The target was a PIN domain-containing protein from the DPANN group.

Target sequence: MNFVVDINIIISALLKDGLCREILTDFNFSFFTPSFTLSEIMKYKEYVCKKSSLNDEQFNSTLNKIFEYIKIIPFDKYNGYINQSMKLIDDKKDVSFLACAIFLNASILSDDKHFKKQKKIKVFTTEEFVKKFLKKNGFVSLKGVGPFTKDDELDTEI

Starting binder sequence: MKEIKLEDVKTLEDAERFLEEFEKGDPGSKERARALYEELFGVPPPKDDKIVVSIVVNQLKFLN

Structure prediction before any mutation:
Amino acid sequence: MNFVVDINIIISALLKDGLCREILTDFNFSFFTPSFTLSEIMKYKEYVCKKSSLNDEQFNSTLNKIFEYIKIIPFDKYNGYINQSMKLIDDKKDVSFLACAIFLNASILSDDKHFKKQKKIKVFTTEEFVKKFLKKNGFVSLKGVGPFTKDDELDTEI
Amino acid sequence: MKEIKLEDVKTLEDAERFLEEFEKGDPGSKERARALYEELFGVPPPKDDKIVVSIVVNQLKFLN
């Protein structure tokens, strides 16, 4: 299954070895992001380095490792869907992610509920992604245990 | 030295050779990396030359 990831999913994966890294490194899924996303991520470099105690080399190494699991989609591939996407959602910064998902006929992985205001592309939060795709295998990760609650047991075979 | 262009990159070996040229400090390698990034993705690259090269190299694995 194919998922377009927003910038906050990638920033979370840069910050720590947590749920977002576990999701992005799962070989059963394919992850994509529009080309504008890398330029936006670089604006957060100082924030990420400070928060996670990374130097410049460690930041670049971590970023490169994460992008081994995310295919960057060229602007000319999703540009033709930008006007359509602007009619579907109000937030201009989210338009490129939606345009990319329409081009790919992919789902969106994002914790931003704003994407759920449109109905053309299916949107999964990280919690919904784990619940739908990971818990059915009896999966219990020491790294990702935090999003699991007793209510999630309704979807999990014990 | 001959430029490596997107249409010339066929394998991971080509991408590794491209990275070696940058690491050696070959004249014009930074300009070639930035040009290839823009050709691949259709947007200006970030200012950091090392991340530009690293991203180009890793994204070439998604080529057929």

All structures and binding outcomes here were estimated by computation, and none was measured.

## Step 1

The binder received p.Ser54Gln and p.Ile55Val. Ser54 had rested against target Asn64, and Ile55 against target Leu38 and Phe67. Predicted binding was far looser than for the starting design, which remained the baseline. No reliable pose emerged. Valine may have underfilled the hydrophobic patch, though the larger glutamine could also have interfered.

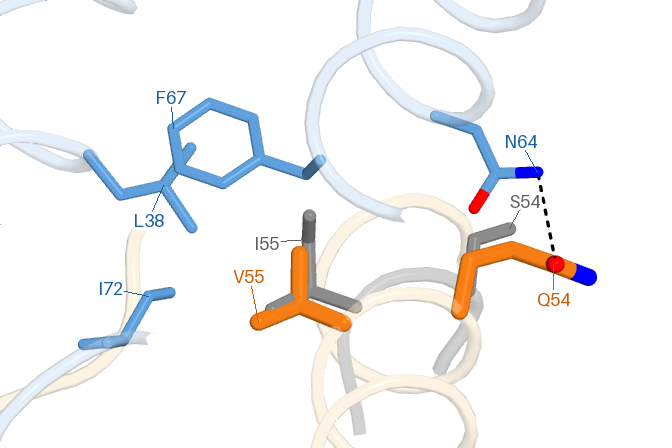
Binder p.Ile55Val and p.Ser54Gln near target Leu38, Asn64 and Phe67, with old side chains gray, new ones orange and target residues blue. In every panel, a dashed line is a polar contact in that particular model; the text follows the consensus of the predictions, so the two can differ.

## Step 2

This step combined p.Pro46Ile, p.Ile55Trp and p.Phe62Trp. On the target, Pro46 had touched Leu38 and Met42, Ile55 Leu38 and Phe67, and Phe62 Ile70 and Lys71. With these replacements, binding was expected to decrease. Trp55 additionally reached target Ile41, Met42 and Leu63, but Ile46 lost Leu38, Trp62 lost Ile70, and binder Asn58 lost its hydrogen bonds to target Asn64. The extra bulk probably disturbed the surrounding fit.

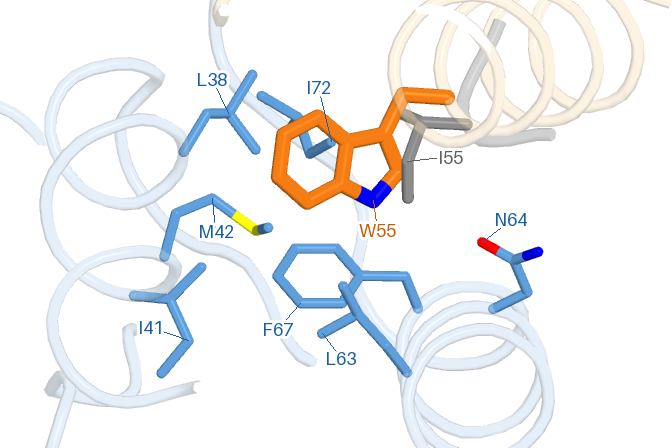
Binder p.Ile55Trp among target Leu38, Ile41, Met42, Leu63 and Phe67.

## Step 3

Next came p.Asp48Glu and p.Ile55Arg. Asp48 had formed a salt bridge with target Lys45 and a hydrogen bond with Asn60, while Ile55 lay on the Leu38/Phe67 patch. The pair seemed highly unfavorable to predicted binding, and no trustworthy complex was obtained. Glutamate preserved the negative charge, so the likelier problem was a charged arginine on a nonpolar surface.

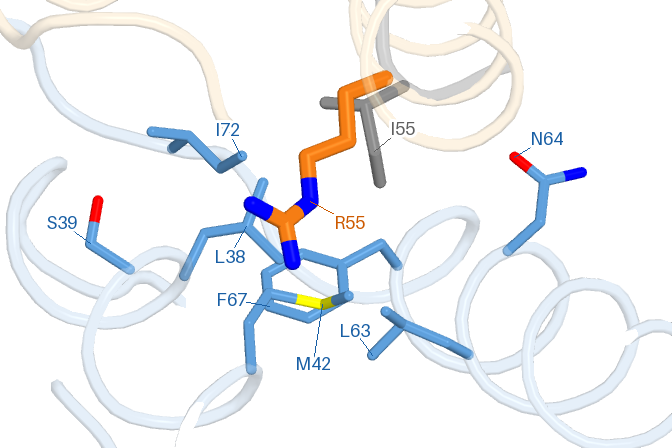
Binder p.Ile55Arg, laid onto the baseline pose, near target Leu38, Leu63 and Phe67.

## Step 4

The replacements were p.Phe41Leu, p.Asp48Tyr and p.Gln59Tyr. Phe41 had packed against target Ile72 and made backbone hydrogen bonds with Ser35 and Phe75. Asp48 had paired with target Lys45, and Gln59 had hydrogen-bonded to the target backbone at Phe67, Ile70 and Ile72. Bearing all three, the binder was predicted to bind much less strongly, with no dependable pose. Tyrosine could supply neither aspartate's charge nor glutamine's amide, and either loss may have mattered.

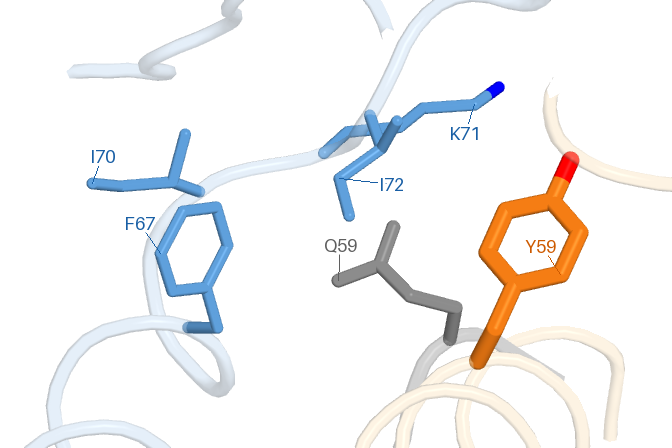
Binder p.Gln59Tyr, laid onto the baseline pose, beside target Phe67, Ile70, Lys71 and Ile72.

## Step 5

Here p.Phe41His accompanied p.Asn58Leu and p.Phe62Leu. Phe41 had covered target Ile72, Asn58 had hydrogen-bonded to target Asn64, and Phe62 had lain across target Ile70 and Lys71. Against the baseline, the computed outcome was far worse. The binder could not be placed with confidence, perhaps because both phenylalanines gave way to smaller side chains at once.

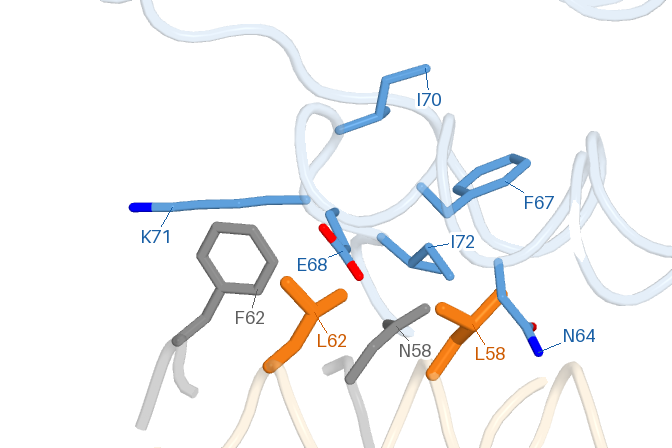
Binder p.Phe62Leu and p.Asn58Leu near target Asn64, Glu68, Ile70 and Lys71.

## Step 6

This variant carried p.Leu40Ile and p.Ile55Ala. Leu40 had only grazed target Pro74, whereas Ile55 sat against target Leu38 and Phe67. The modelled association was much looser, and its geometry was uncertain. Since Leu40 was peripheral, a gap left by alanine's short methyl group was the more plausible cause.

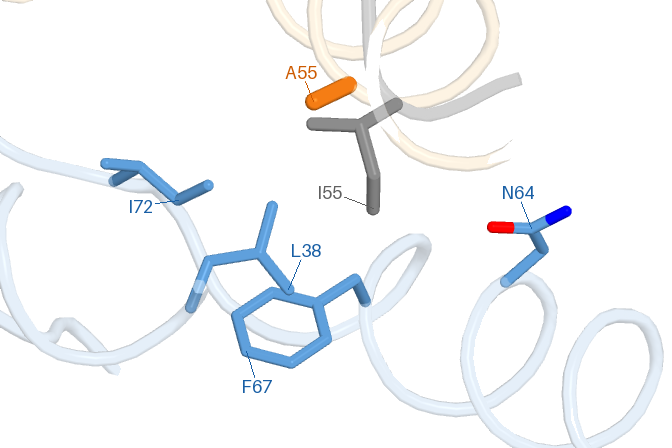
Binder p.Ile55Ala facing target Leu38 and Phe67.

## Step 7

The binder took p.Phe41Leu and p.Ile51Thr. Phe41 had contacted target Ile72, and Ile51 target Asn60 and Leu63. Binding was expected to fall sharply, and no convincing pose was found. Both replacements reduced nonpolar surface, which probably weakened the packing.

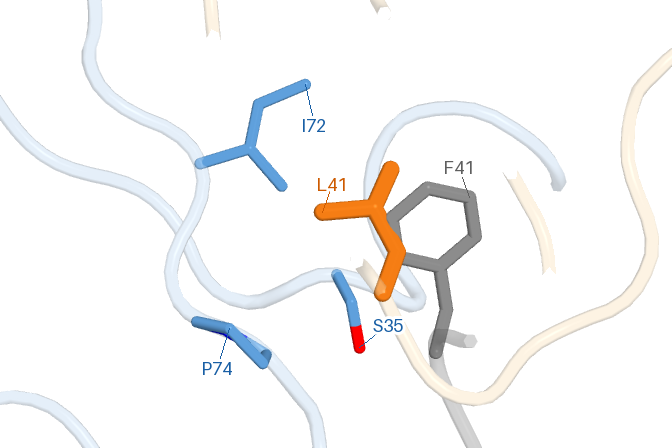
Binder p.Phe41Leu near target Ser35, Ile72 and Pro74.

## Step 8

This step paired p.Gln59Val with p.Phe62Trp. Gln59 had bonded to exposed target backbone, and Phe62 had touched target Ile70 and Lys71. The combination appeared very unfavorable in the prediction, leaving the binder's position unresolved. Trp62 had been compatible with a pose in step 2, so suspicion fell on valine, whose side chain cannot form hydrogen bonds.

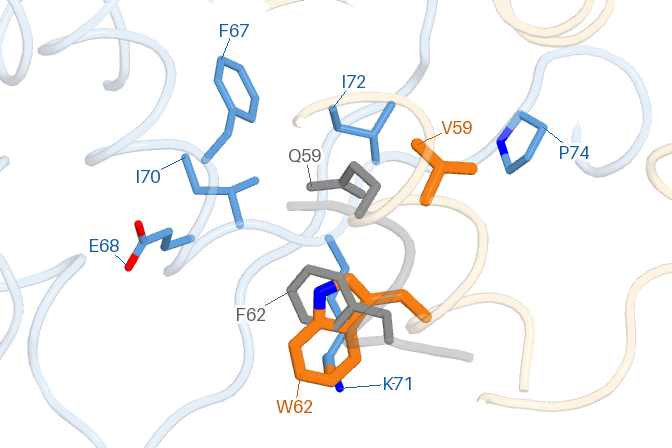
Binder p.Phe62Trp and p.Gln59Val beside target Phe67, Ile70, Lys71 and Ile72.

## Step 9

The replacements p.Val43Asp and p.Phe62Arg changed residues that had packed against target Ser35 and target Ile70/Lys71, respectively. Carrying them, the binder was predicted to hold the target far more weakly, without a credible pose. Both introduced charge at packing contacts, and arginine may have been repelled by target Lys71.

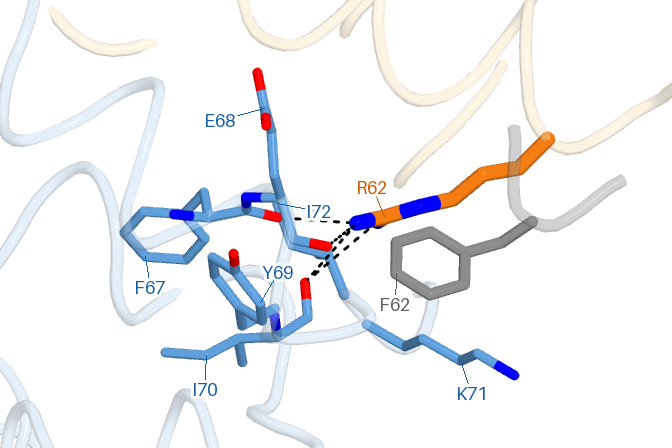
Binder p.Phe62Arg near target Glu68, Ile70 and Lys71.

## Step 10

This variant combined p.Phe41Pro, p.Asn58Glu and p.Lys61Leu. Phe41 had bonded to target Ser35 and Phe75 through its backbone, Asn58 to target Asn64, and Lys61 to the backbone of target Glu68. The computed result was worse than the baseline. The binder adopted a different pose, with Glu58 hydrogen-bonding to target Tyr78 and Ser96, Leu61 on target Phe75, and Pro41 just brushing target Met42. Proline lacks a backbone NH and may have undermined the original arrangement.

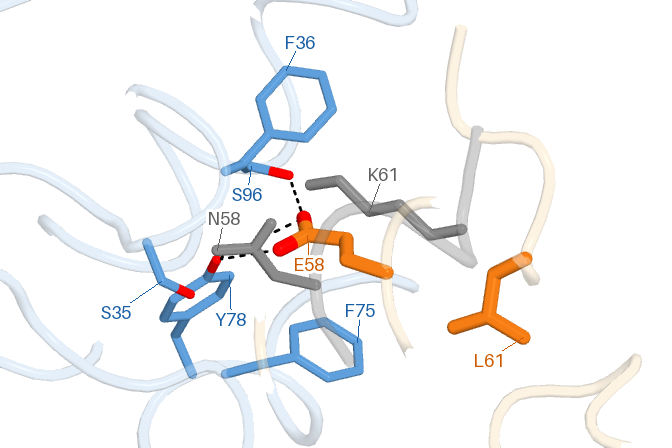
Binder p.Asn58Glu and p.Lys61Leu near target Phe36, Phe75, Tyr78 and Ser96, with the baseline binder laid onto the variant's pose.

## Step 11

Next were p.Ala15Leu and p.Asn58Ile. Ala15 had no lasting target contact, while Asn58 had hydrogen-bonded to target Asn64. Predicted binding was tighter, and this variant became the baseline. Ile58 packed against target Asn64 and Glu68, and binder Ser54 now hydrogen-bonded to that asparagine. Added packing with a retained polar partner may explain the gain, although Leu15, still out of contact, could have helped indirectly.

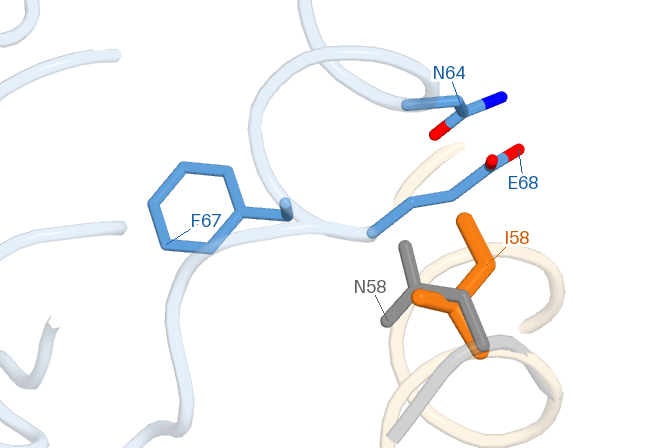
Binder p.Asn58Ile beside target Asn64, Phe67 and Glu68.

## Step 12

The new baseline received p.Val43Leu and p.Ile55Val. Val43 had rested on target Ser35 and Phe75, and Ile55 on target Leu38 and Phe67. Binding was expected to drop steeply, and no reliable complex formed in the model. The resemblance to step 1 suggested that valine was too small at position 55, though it was never tested alone.

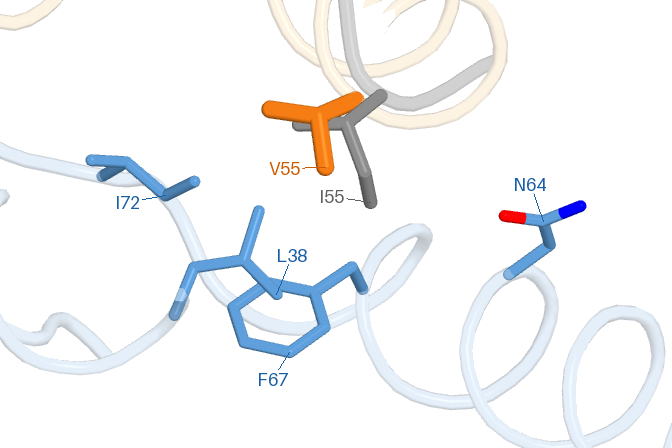
Binder p.Ile55Val, laid onto the baseline pose, facing target Leu38 and Phe67.

## Step 13

This step introduced p.Ser29Lys and p.Asn64Leu, in the binder's second helix and at its C-terminus. Neither original residue had steadily touched the target. The pair seemed favorable to predicted binding and was carried forward. The new side chains also stayed out of contact, and binder Phe41 lost its hydrogen bond to target Ser35, so the contacts did not explain the gain.

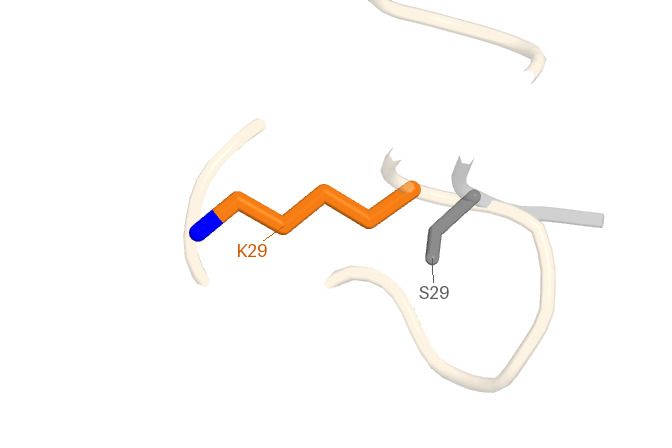
Binder p.Ser29Lys, with no target residue close enough to draw.

## Step 14

The replacements were p.Lys50Asn and p.Ile55Leu. Lys50 had skimmed target Asn60, and Ile55 had bridged target Leu38 and Phe67. With both in place, the binder was predicted to bind less strongly. Asn50 remained marginal, while Leu55 kept Phe67 but lost Leu38. Binder Phe41 picked up Leu38, but Val43, Pro46 and Asp48 each lost some packing. Leucine matches isoleucine in size, so branching probably mattered too.

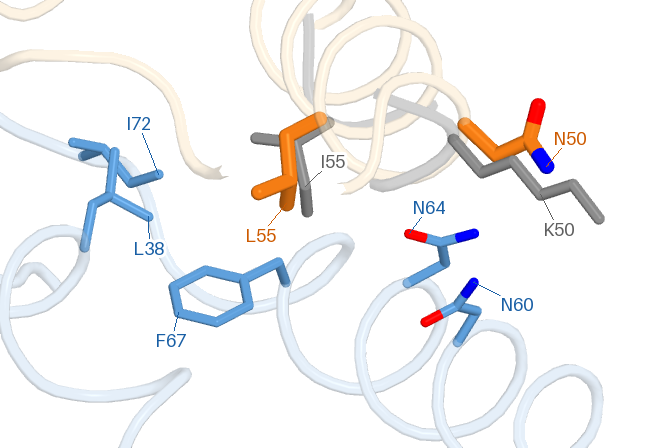
Binder p.Ile55Leu and p.Lys50Asn near target Leu38, Asn60 and Phe67.

## Step 15

Here p.Lys50Arg came with p.Phe62Leu. Lys50 had lain at the fringe of target Asn60, and Phe62 across target Ile70 and Lys71. The prediction was worse than for the baseline. Arg50 made equally little contact, while Leu62 touched target Glu68 in place of the ring's former partners. Leucine apparently lacked the reach and flat face to cover them.

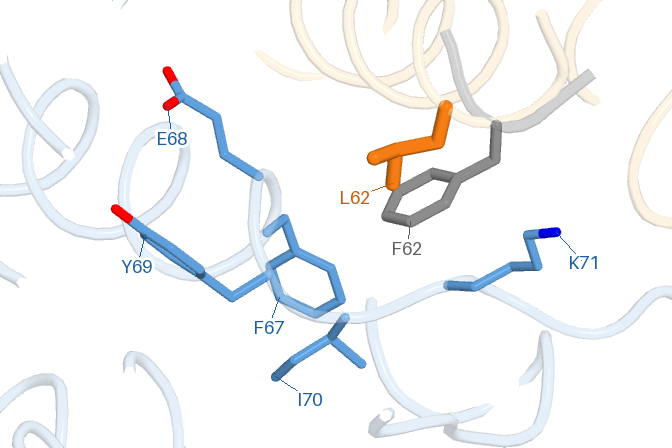
Binder p.Phe62Leu near target Glu68, Ile70 and Lys71.

## Step 16

This variant carried p.Phe22Tyr, p.Ile58Asn and p.Phe62Arg. Phe22 had no regular target contact, Ile58 had packed on target Asn64 and Glu68, and Phe62 on target Ile70 and Lys71. Modelled binding was far looser. Tyr22 remained out of contact, and Asn58 and Arg62 hydrogen-bonded to the target backbone at Asn64 and Glu68, respectively. However, Arg62 lost Ile70, and binder Ser54 lost its hydrogen bond to target Asn64. The new polar contacts seemingly did not compensate for replacing two hydrophobic side chains.

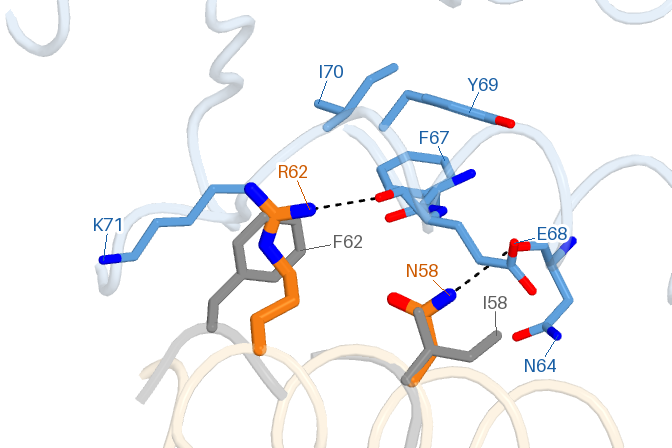
Binder p.Phe62Arg and p.Ile58Asn beside target Asn64, Glu68, Ile70 and Lys71.

## Step 17

The binder took p.Tyr37Leu and p.Phe62Leu. Tyr37 had leaned on target Leu38, and Phe62 on target Ile70 and Lys71. Binding was expected to decrease greatly, and the pose became unreliable. Leu62 had still allowed a pose in step 15, so losing the tyrosine ring probably added to the cost.

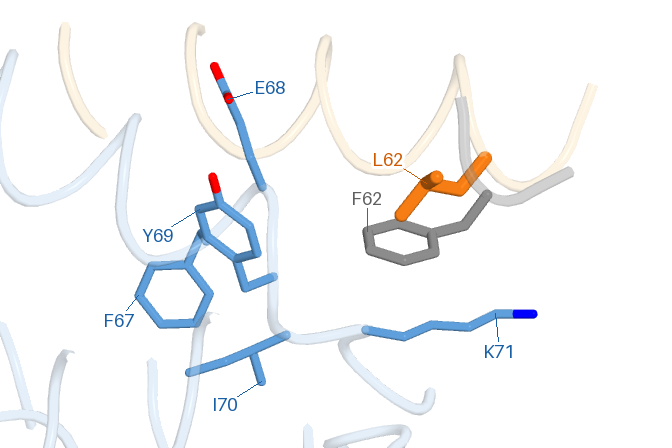
Binder p.Phe62Leu alongside target Glu68, Ile70 and Lys71.

## Step 18

This step joined p.Ile51Ser and p.Ile58Glu. Ile51 had nestled among target Met42, Asn60 and Leu63, and Ile58 against target Asn64 and Glu68. The pair looked strongly unfavorable to computed binding, with no well-defined complex. Serine probably left a hydrophobic contact unfilled, and glutamate may have been repelled by target Glu68.

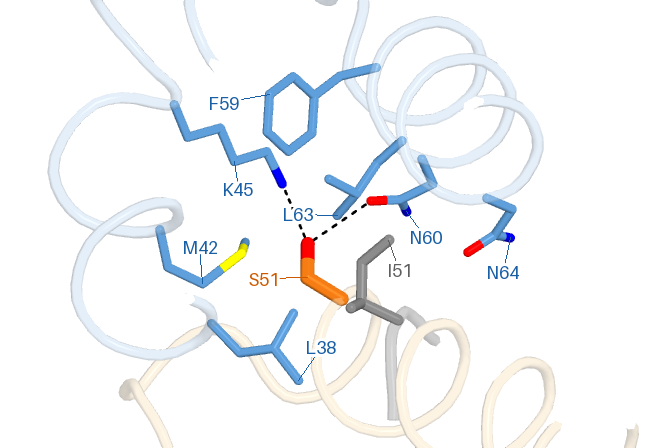
Binder p.Ile51Ser near target Met42, Asn60 and Leu63.

## Step 19

The replacements p.Leu12Lys, p.Glu16Asp and p.Glu21Gln all lay in the binder's first helix, at positions without steady target contact. Bearing them, the binder was predicted to bind more strongly, and it became the baseline. None of the new residues engaged the target. A less negative net charge or an effect on the fold was possible, but the contacts offered no explanation.

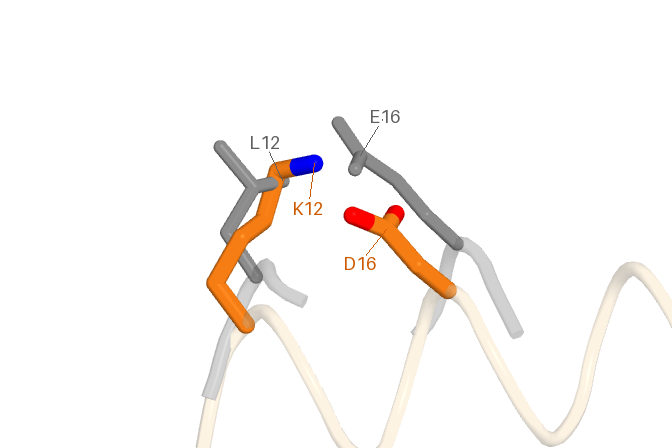
Binder p.Leu12Lys and p.Glu16Asp, with no target residue near enough to draw.

## Resulting design

The best design overall came from step 19 and also retained the replacements from steps 11 and 13. Its predicted binding was far better than that of the starting design, and its interface was modelled with confidence. Of the changed residues, only Ile58 steadily touched the target.

Final binder sequence: MKEIKLEDVKTKEDLDRFLEQFEKGDPGKKERARALYEELFGVPPPKDDKIVVSIVVIQLKFLL

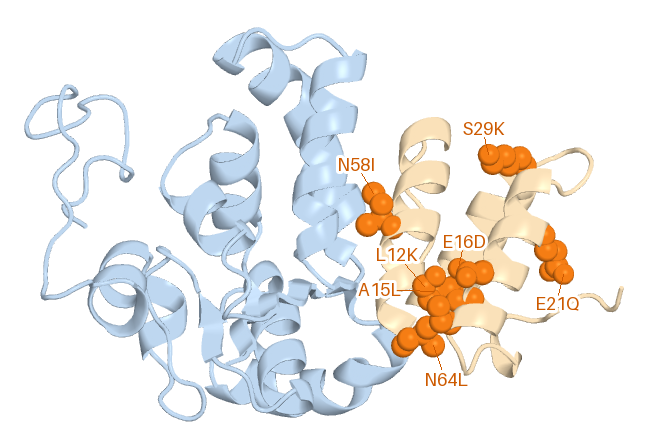
The final complex, with the target pale blue, the binder pale orange and side chains that differ from the start shown as orange spheres.

## What the predictions favored

Replacements always came in groups, so preferences at single positions remained inferences. The predictions favored closely fitted hydrophobic side chains over target Leu38, Met42, Leu63 and Phe67, supplied by binder Tyr37, Pro46, Ile51 and Ile55. Every variant with a smaller, larger, charged or differently branched residue at position 55 fared worse. Phenylalanine was preferred at binder 41, against target Ile72, and at binder 62, against target Ile70 and Lys71. Valine suited binder 43 beside target Ser35 and Phe75, and isoleucine suited binder 58 beside target Asn64 and Glu68.

The favored polar contacts were binder Gln59's amide with the target backbone at Phe67, Ile70 and Ile72, binder Asp48 with target Lys45, binder Ser54 with target Asn64, and the backbone pairing of binder Phe41 with target Phe75. The predictions argued against shrinking the aromatic residues, putting charged or small polar groups at hydrophobic contacts, and giving up Gln59's hydrogen bonds.